Side-chain recognition between a minibinder and a DUF1491 protein

The binder covered a mixed surface on its target, a DUF1491 domain-containing protein from Alphaproteobacteria. At one side, two strands and their connecting loop displayed charged and nonpolar side chains. At the other, a helix presented a tyrosine and several basic residues, followed by an acidic loop.

Target sequence: MTEERLPTHLWVGAKIRYCDQQAISAMVRHKGERQSGAVILKLDLLDGRCKVLTQARDLDGNLGWMAAFRDGIVSNAEGEEYLARSIKRDPDVWIVEIEHRDGWHPFEGKEI

The starting design was a 64-residue minibinder with two helices joined by a loop: QRLRRIAEGFRRDAERYARIFRRAAEAAEEGEDGDFNLENPDFRMILPLYIYSLIIYIYLLLQL

Co-folded model of the target and the binder:
């Protein structure tokens, strides 16, 4: 399965369902464009901090993840501000939040 | 055909980032969200991704 061929809403839905099966809290914070909206992940570390990942392409054209902040981990307040600005500038973007103390997420793609 | 598909992905990315830049510039003109410069969070958020996507797209075009 590749993100470029699978509509975004189906890809996100499958990952939400996978997290549910693993008893990991995951939710869609903002629904974007159904077919081709980009995805931003907020990984809540359950200690007042989070990691925010935005989609980026590697040199082979495969979608992966890039940390939105150079320090990687930021406060939830900083993360939420970034998400709010992202939605304002790109309403087509999907925001998916996953709560896991190790910053784990189920989406394919390597961190760049 | 593989190179064309990869290039199209980067082109779509660059177009998305250009739209985001345009919206950030418009907000700055209206006095919202600060000036449109390197101190602006929208600018810092998007500029690296835009430059990366554009450079790769141009490189791939030279291969086609």

All structures and binding outcomes described here came from computation, not measurement. Each mutant was compared with its parent sequence, the best design up to that point.

1. The first mutant combined R23Y and D42K. Binder R23, in the first helix, had lain against target R89 and P91 and hydrogen-bonded to the R89 backbone. Binder D42, in the second, had formed salt bridges with target R85 and R89. When the swaps were modeled, the complex was greatly destabilized, and the parent stayed. No reliable pose emerged. Lysine may have been repelled by the arginines, although neither swap was tested alone.

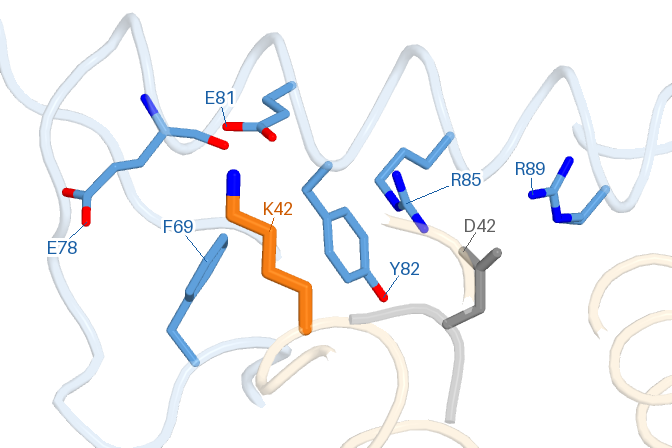
D42K laid onto the earlier pose near target Y82, R85 and R89, with the old side chain gray, the new one orange and target residues blue. In every panel, a dashed line is a polar contact in that particular model; the text goes by what most predictions agree on, which may be fewer bonds.

2. E39N changed a binder loop residue with no lasting target contact, while D42E lengthened the acid paired with target R85 and R89. This mutant showed a predicted gain in affinity and became the parent sequence. N39 remained free, whereas E42 kept the salt bridges and reached target Y82. In the binder loop, E32 replaced D33 as the partner of target K88, and F36 met target R89. Glutamate's longer reach plausibly helped.

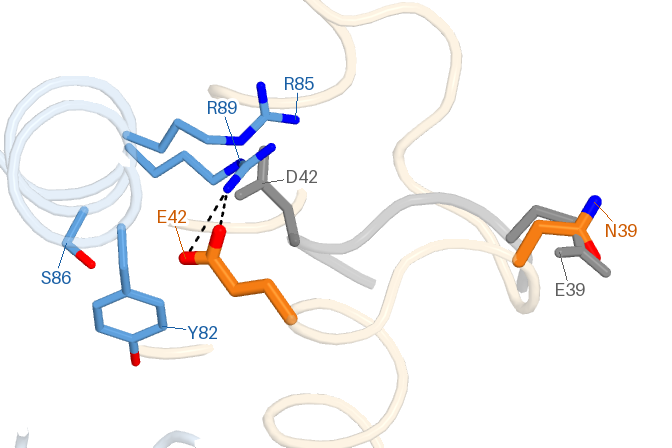
D42E and E39N with target Y82, R85 and R89, the old binder laid onto the new pose.

3. F36Q and Y52F altered two binder aromatics. F36 had rested on target R89, while Y52, in the second helix, had touched target L59 and hydrogen-bonded to the backbone of R57 and L59. In this model, the swaps appeared to leave the binder worse at binding, and were dropped. Q36 only grazed target K88 and R89, F52 retained just the L59 packing, and the pose moved. Loss of either the ring at 36 or the hydroxyl at 52 could have been responsible.

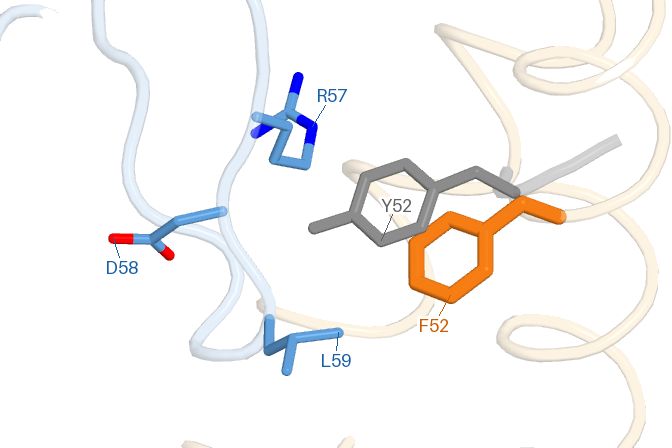
Y52F beside target R57, D58 and L59.

4. M45Y and L49K changed the second helix, where M45 had contacted target T54, A68 and Y82, and L49 had covered target M66. Once they were made, the predicted interaction was strengthened, and both were carried forward. In a shifted pose, Y45 hydrogen-bonded to target Y82 and leaned on R89, while K49 found no regular partner. Binder R2 also paired with target D60. The benefit may have come from this broader rearrangement.

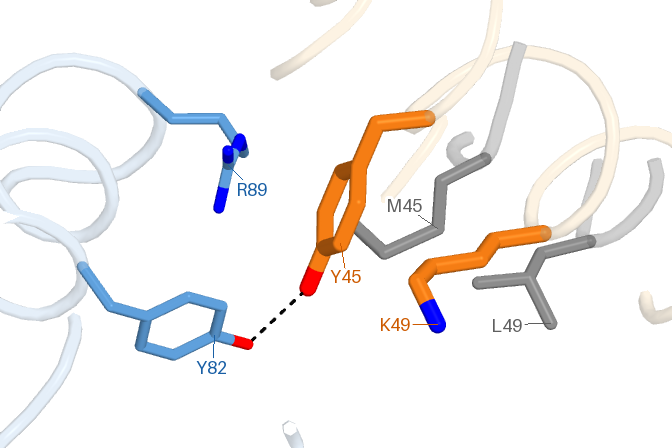
M45Y and L49K with target Y82 and R89, the old binder laid onto the new pose.

5. I6Y enlarged a first-helix residue nestled against target D60 and G61, and E42D shortened the acid paired with target R89. The modeled complex was severely destabilized, so the parent stood. The binder could not be placed with confidence. Since the starting design had accommodated D42, crowding of the target loop by tyrosine seemed the likelier cause.

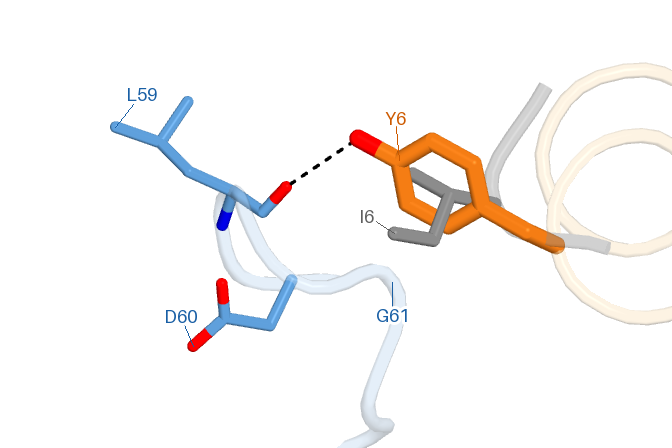
I6Y beside target L59, D60 and G61.

6. Y45M alone replaced the binder tyrosine that hydrogen-bonded to target Y82 and touched R89. The computed result was a loss in affinity, and Y45 stayed. Methionine still reached R89 but lacked the hydrogen bond, which probably mattered in this parent. A new salt bridge from binder R5 to target E4 apparently did not compensate.

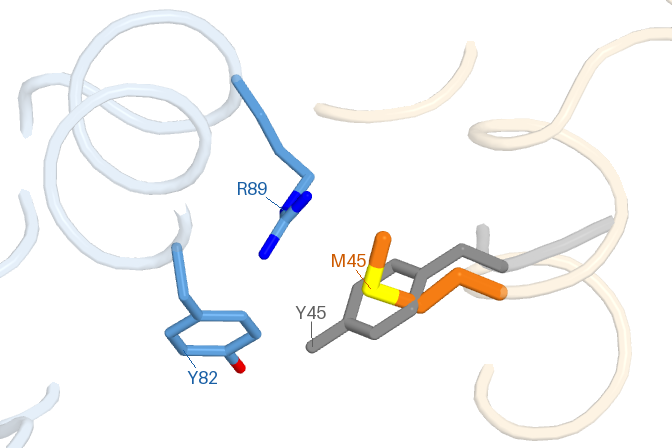
Y45M with target Y82 and R89.

7. R2D and R16V removed two first-helix arginines. R2 had paired with target D60, and R16 had paired with target D90 while lying against A38. The mutant appeared far worse at binding in the model and was set aside. It had no dependable pose, but neither replacement could supply the positive charge needed to pair with an aspartate.

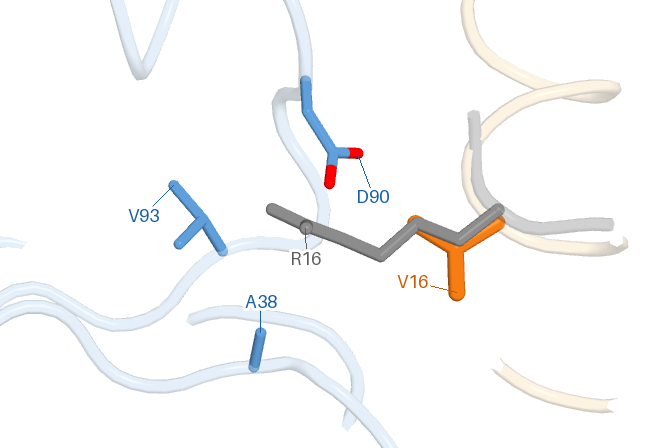
R16V near target A38, D90 and V93.

8. F10I replaced the binder ring resting on target R57, and Y45R the ring that engaged target Y82 and R89. With both made, the predicted interaction was badly undermined, and the parent was retained. No trustworthy contacts could be read. Isoleucine may have lacked the flat face that suits an arginine, and R45 may have been repelled by the target's basic helix.

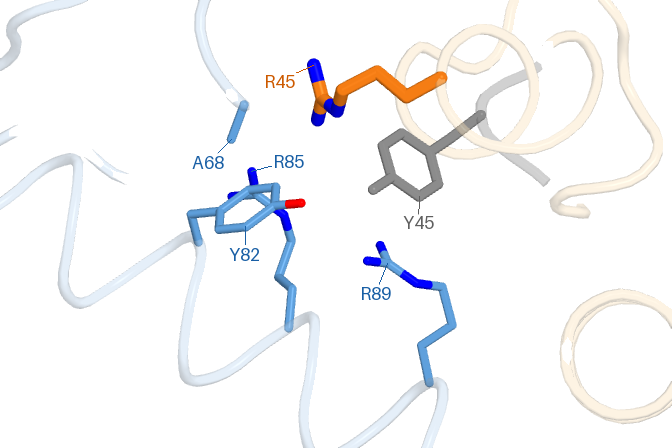
Y45R among target A68, Y82, R85 and R89.

9. E42D and Y45M restored two starting residues, where binder E42 had paired with target R89 and Y45 had contacted target Y82 and R89. When they were modeled, the complex was destabilized, and neither was kept. D42 bridged to target R85 and R89, and M45 touched Y82. Because Y45M alone had also fared worse, the effect of the shorter acid remained unclear.

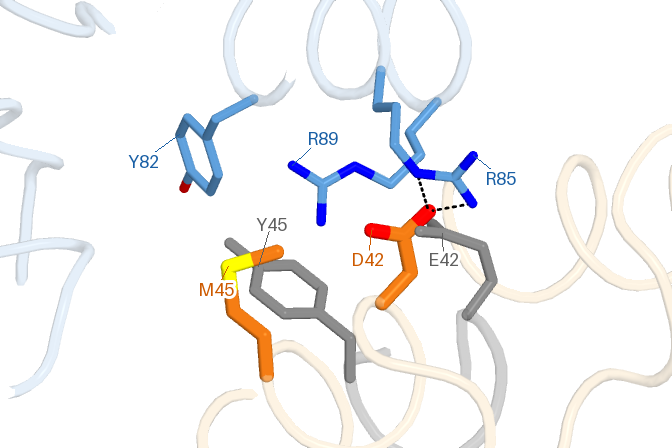
E42D and Y45M with target Y82, R85 and R89.

10. P48S exchanged a second-helix proline that had no persistent target contact. This mutant gave a predicted gain in affinity and became the parent sequence. S48 did not engage the target either, but other contacts changed: binder F36 returned to target R89 and binder E42 to target Y82, while Y45 left both. Removing proline, which cannot donate a backbone hydrogen bond, perhaps let the helix seat itself better.

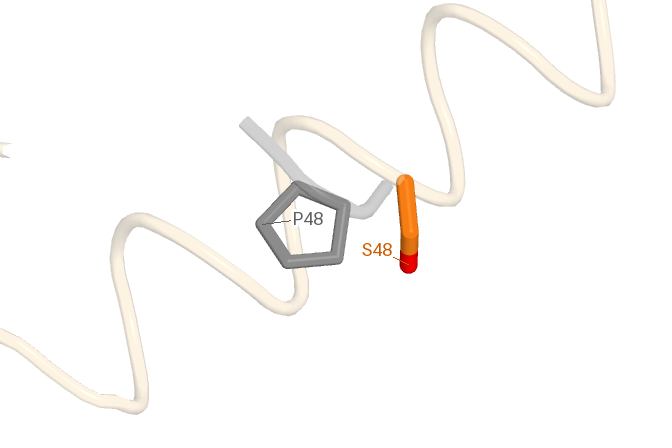
P48S, with no target residue close enough to be drawn.

11. R16Y was combined with Y52S. Binder R16 had touched target A38 and paired with D90, and binder Y52 had covered target L59. In this model, the swaps appeared to weaken binding, and the parent remained. Y16 lay along target G37, A38 and D90, hydrogen-bonding to D90 and the A38 backbone, while S52 lost touch with the target. These new bonds may not have repaid the lost salt bridge and L59 packing.

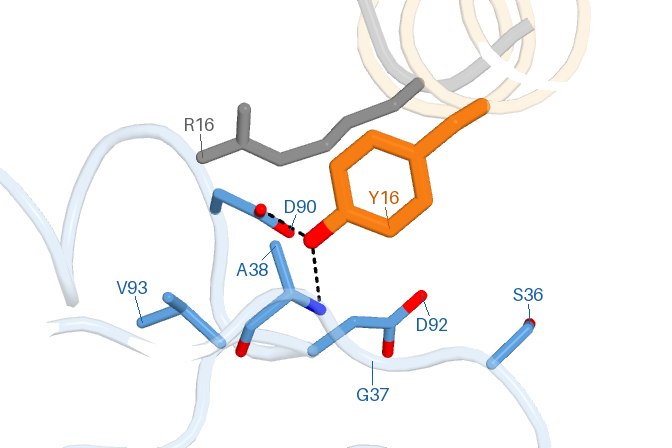
R16Y with target G37, A38 and D90.

12. I56P and L62S fell late in the second helix, where I56 had only brushed target L59 and L62 had no regular partner. Once they were made, the computed interaction was greatly undermined, and both were discarded. Neither new residue held the target, and distant contacts lapsed, including binder E42 with target Y82. Proline probably distorted the helix, though losing leucine could also have loosened the fold.

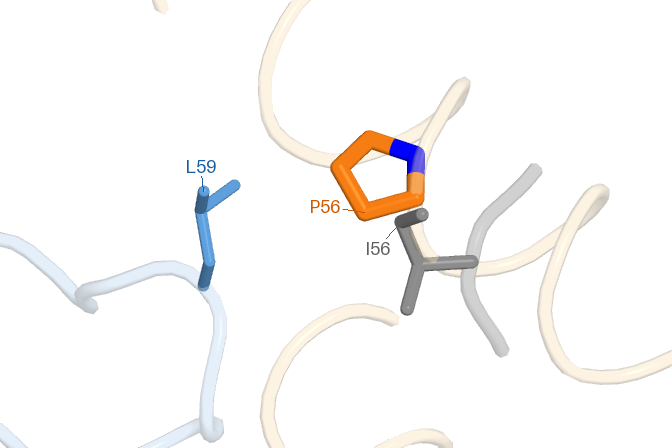
I56P near target L59.

13. E30G, in the first helix, and D35V, in the loop, removed binder acids that made no sustained target contact. The modeled complex was strongly destabilized, leaving the parent in place. The new residues also stayed off the target, yet binder F36 lost target R89, and binder E42 lost target Y82 and its salt bridge to R85. An altered loop shape or weaker attraction to the basic helix might have been responsible.

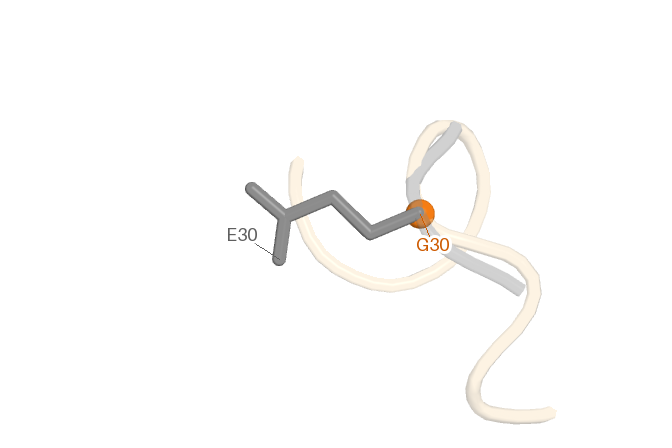
E30G, the old binder laid onto the new pose, with no target residue near enough to be drawn.

14. F10H and R23F changed the first helix, where F10 had lain against target R57 and G61, and R23 against target P91. The prediction was a large loss in affinity, and the mutant was not kept. Its placement was too uncertain for contacts to explain the result. Both positions had been changed in earlier mutants that lost their pose, though never singly.

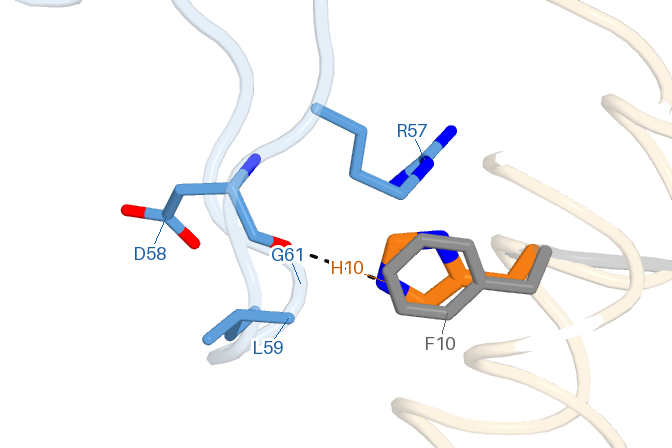
F10H beside target R57, D58, L59 and G61.

15. Y45M and K49L reversed the swaps of mutant 4. By now binder Y45 rested on target M66, and binder K49 merely skimmed target A56. In this model, the pair appeared to leave the binder better at binding, and it was adopted. M45 contacted target M66 and A68, L49 joined it on M66, and binder Y52 regained its hydrogen bond to the target R57 backbone. Since Y45M alone had been unfavorable, its value probably depended on L49, S48 or both.

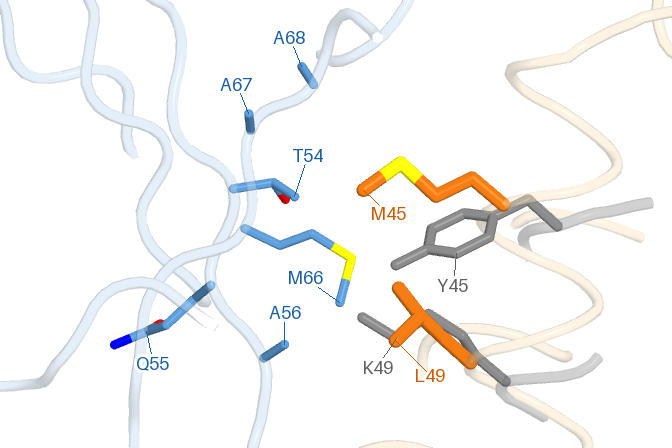
Y45M and K49L with target A56, M66 and A68.

16. R5K and R16Y replaced two binder arginines. R5 had no stable partner, while R16 had lain against target A38 and D90 and formed a salt bridge with the latter. Once the swaps were made, the predicted interaction was sharply undermined, and the parent stood. K5 stayed free, and Y16 touched and hydrogen-bonded to D90. Given the conservative change at position 5, loss of the charge pair was the likelier cause.

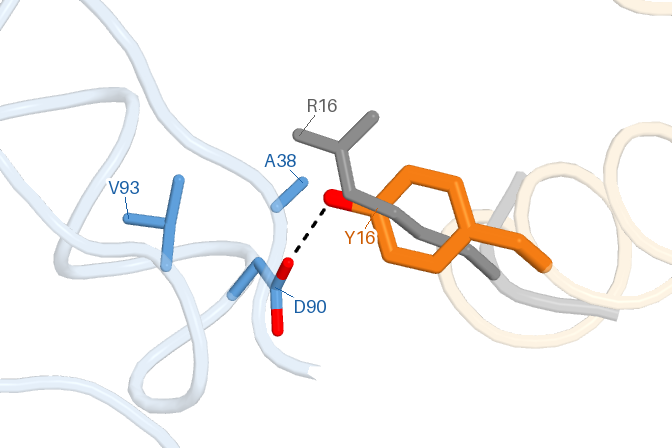
R16Y near target A38, D90 and V93.

The best design overall was mutant 15, which differed from the start by E39N, D42E and P48S. It was predicted to bind far better than the starting design, with a confidently modeled interface.

Final sequence: QRLRRIAEGFRRDAERYARIFRRAAEAAEEGEDGDFNLNNPEFRMILSLYIYSLIIYIYLLLQL

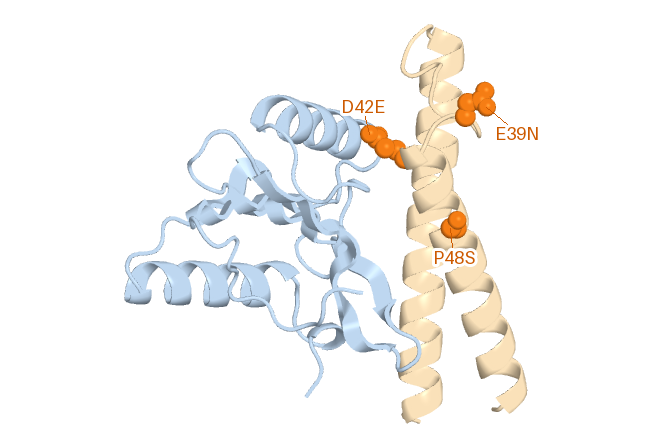
The whole final complex, target pale blue and binder pale orange, with side chains that differ from the start as orange spheres.

On the binder's first helix, the predictions favored a compact nonpolar I6 against target D60 and G61, an aromatic F10 on target R57, and a positive R16 paired with target D90. Binder D13 paired with target R57, I20 lay on target R89 and D90, and R23 on target P91, although D13 and I20 were never varied.

Beyond that helix, they favored an aromatic F36 on target R89 and an acid at 42 facing target R85 and R89, preferably glutamate, which could also reach Y82. With serine replacing proline at 48, nonpolar M45 and L49 suited the patch around target M66. Binder Y52 offered a ring to target L59 and a hydroxyl to the nearby backbone.

The predictions disfavored positive charge at binder positions 42 and 45, extra bulk at 6, and replacement of F10, R16, R23 or Y52. Mutants that put proline or glycine into a helix also fared poorly, even at sites with little target contact. Most swaps came in pairs, so these preferences remained inferences, and position 45 showed that they could reverse when neighboring residues changed.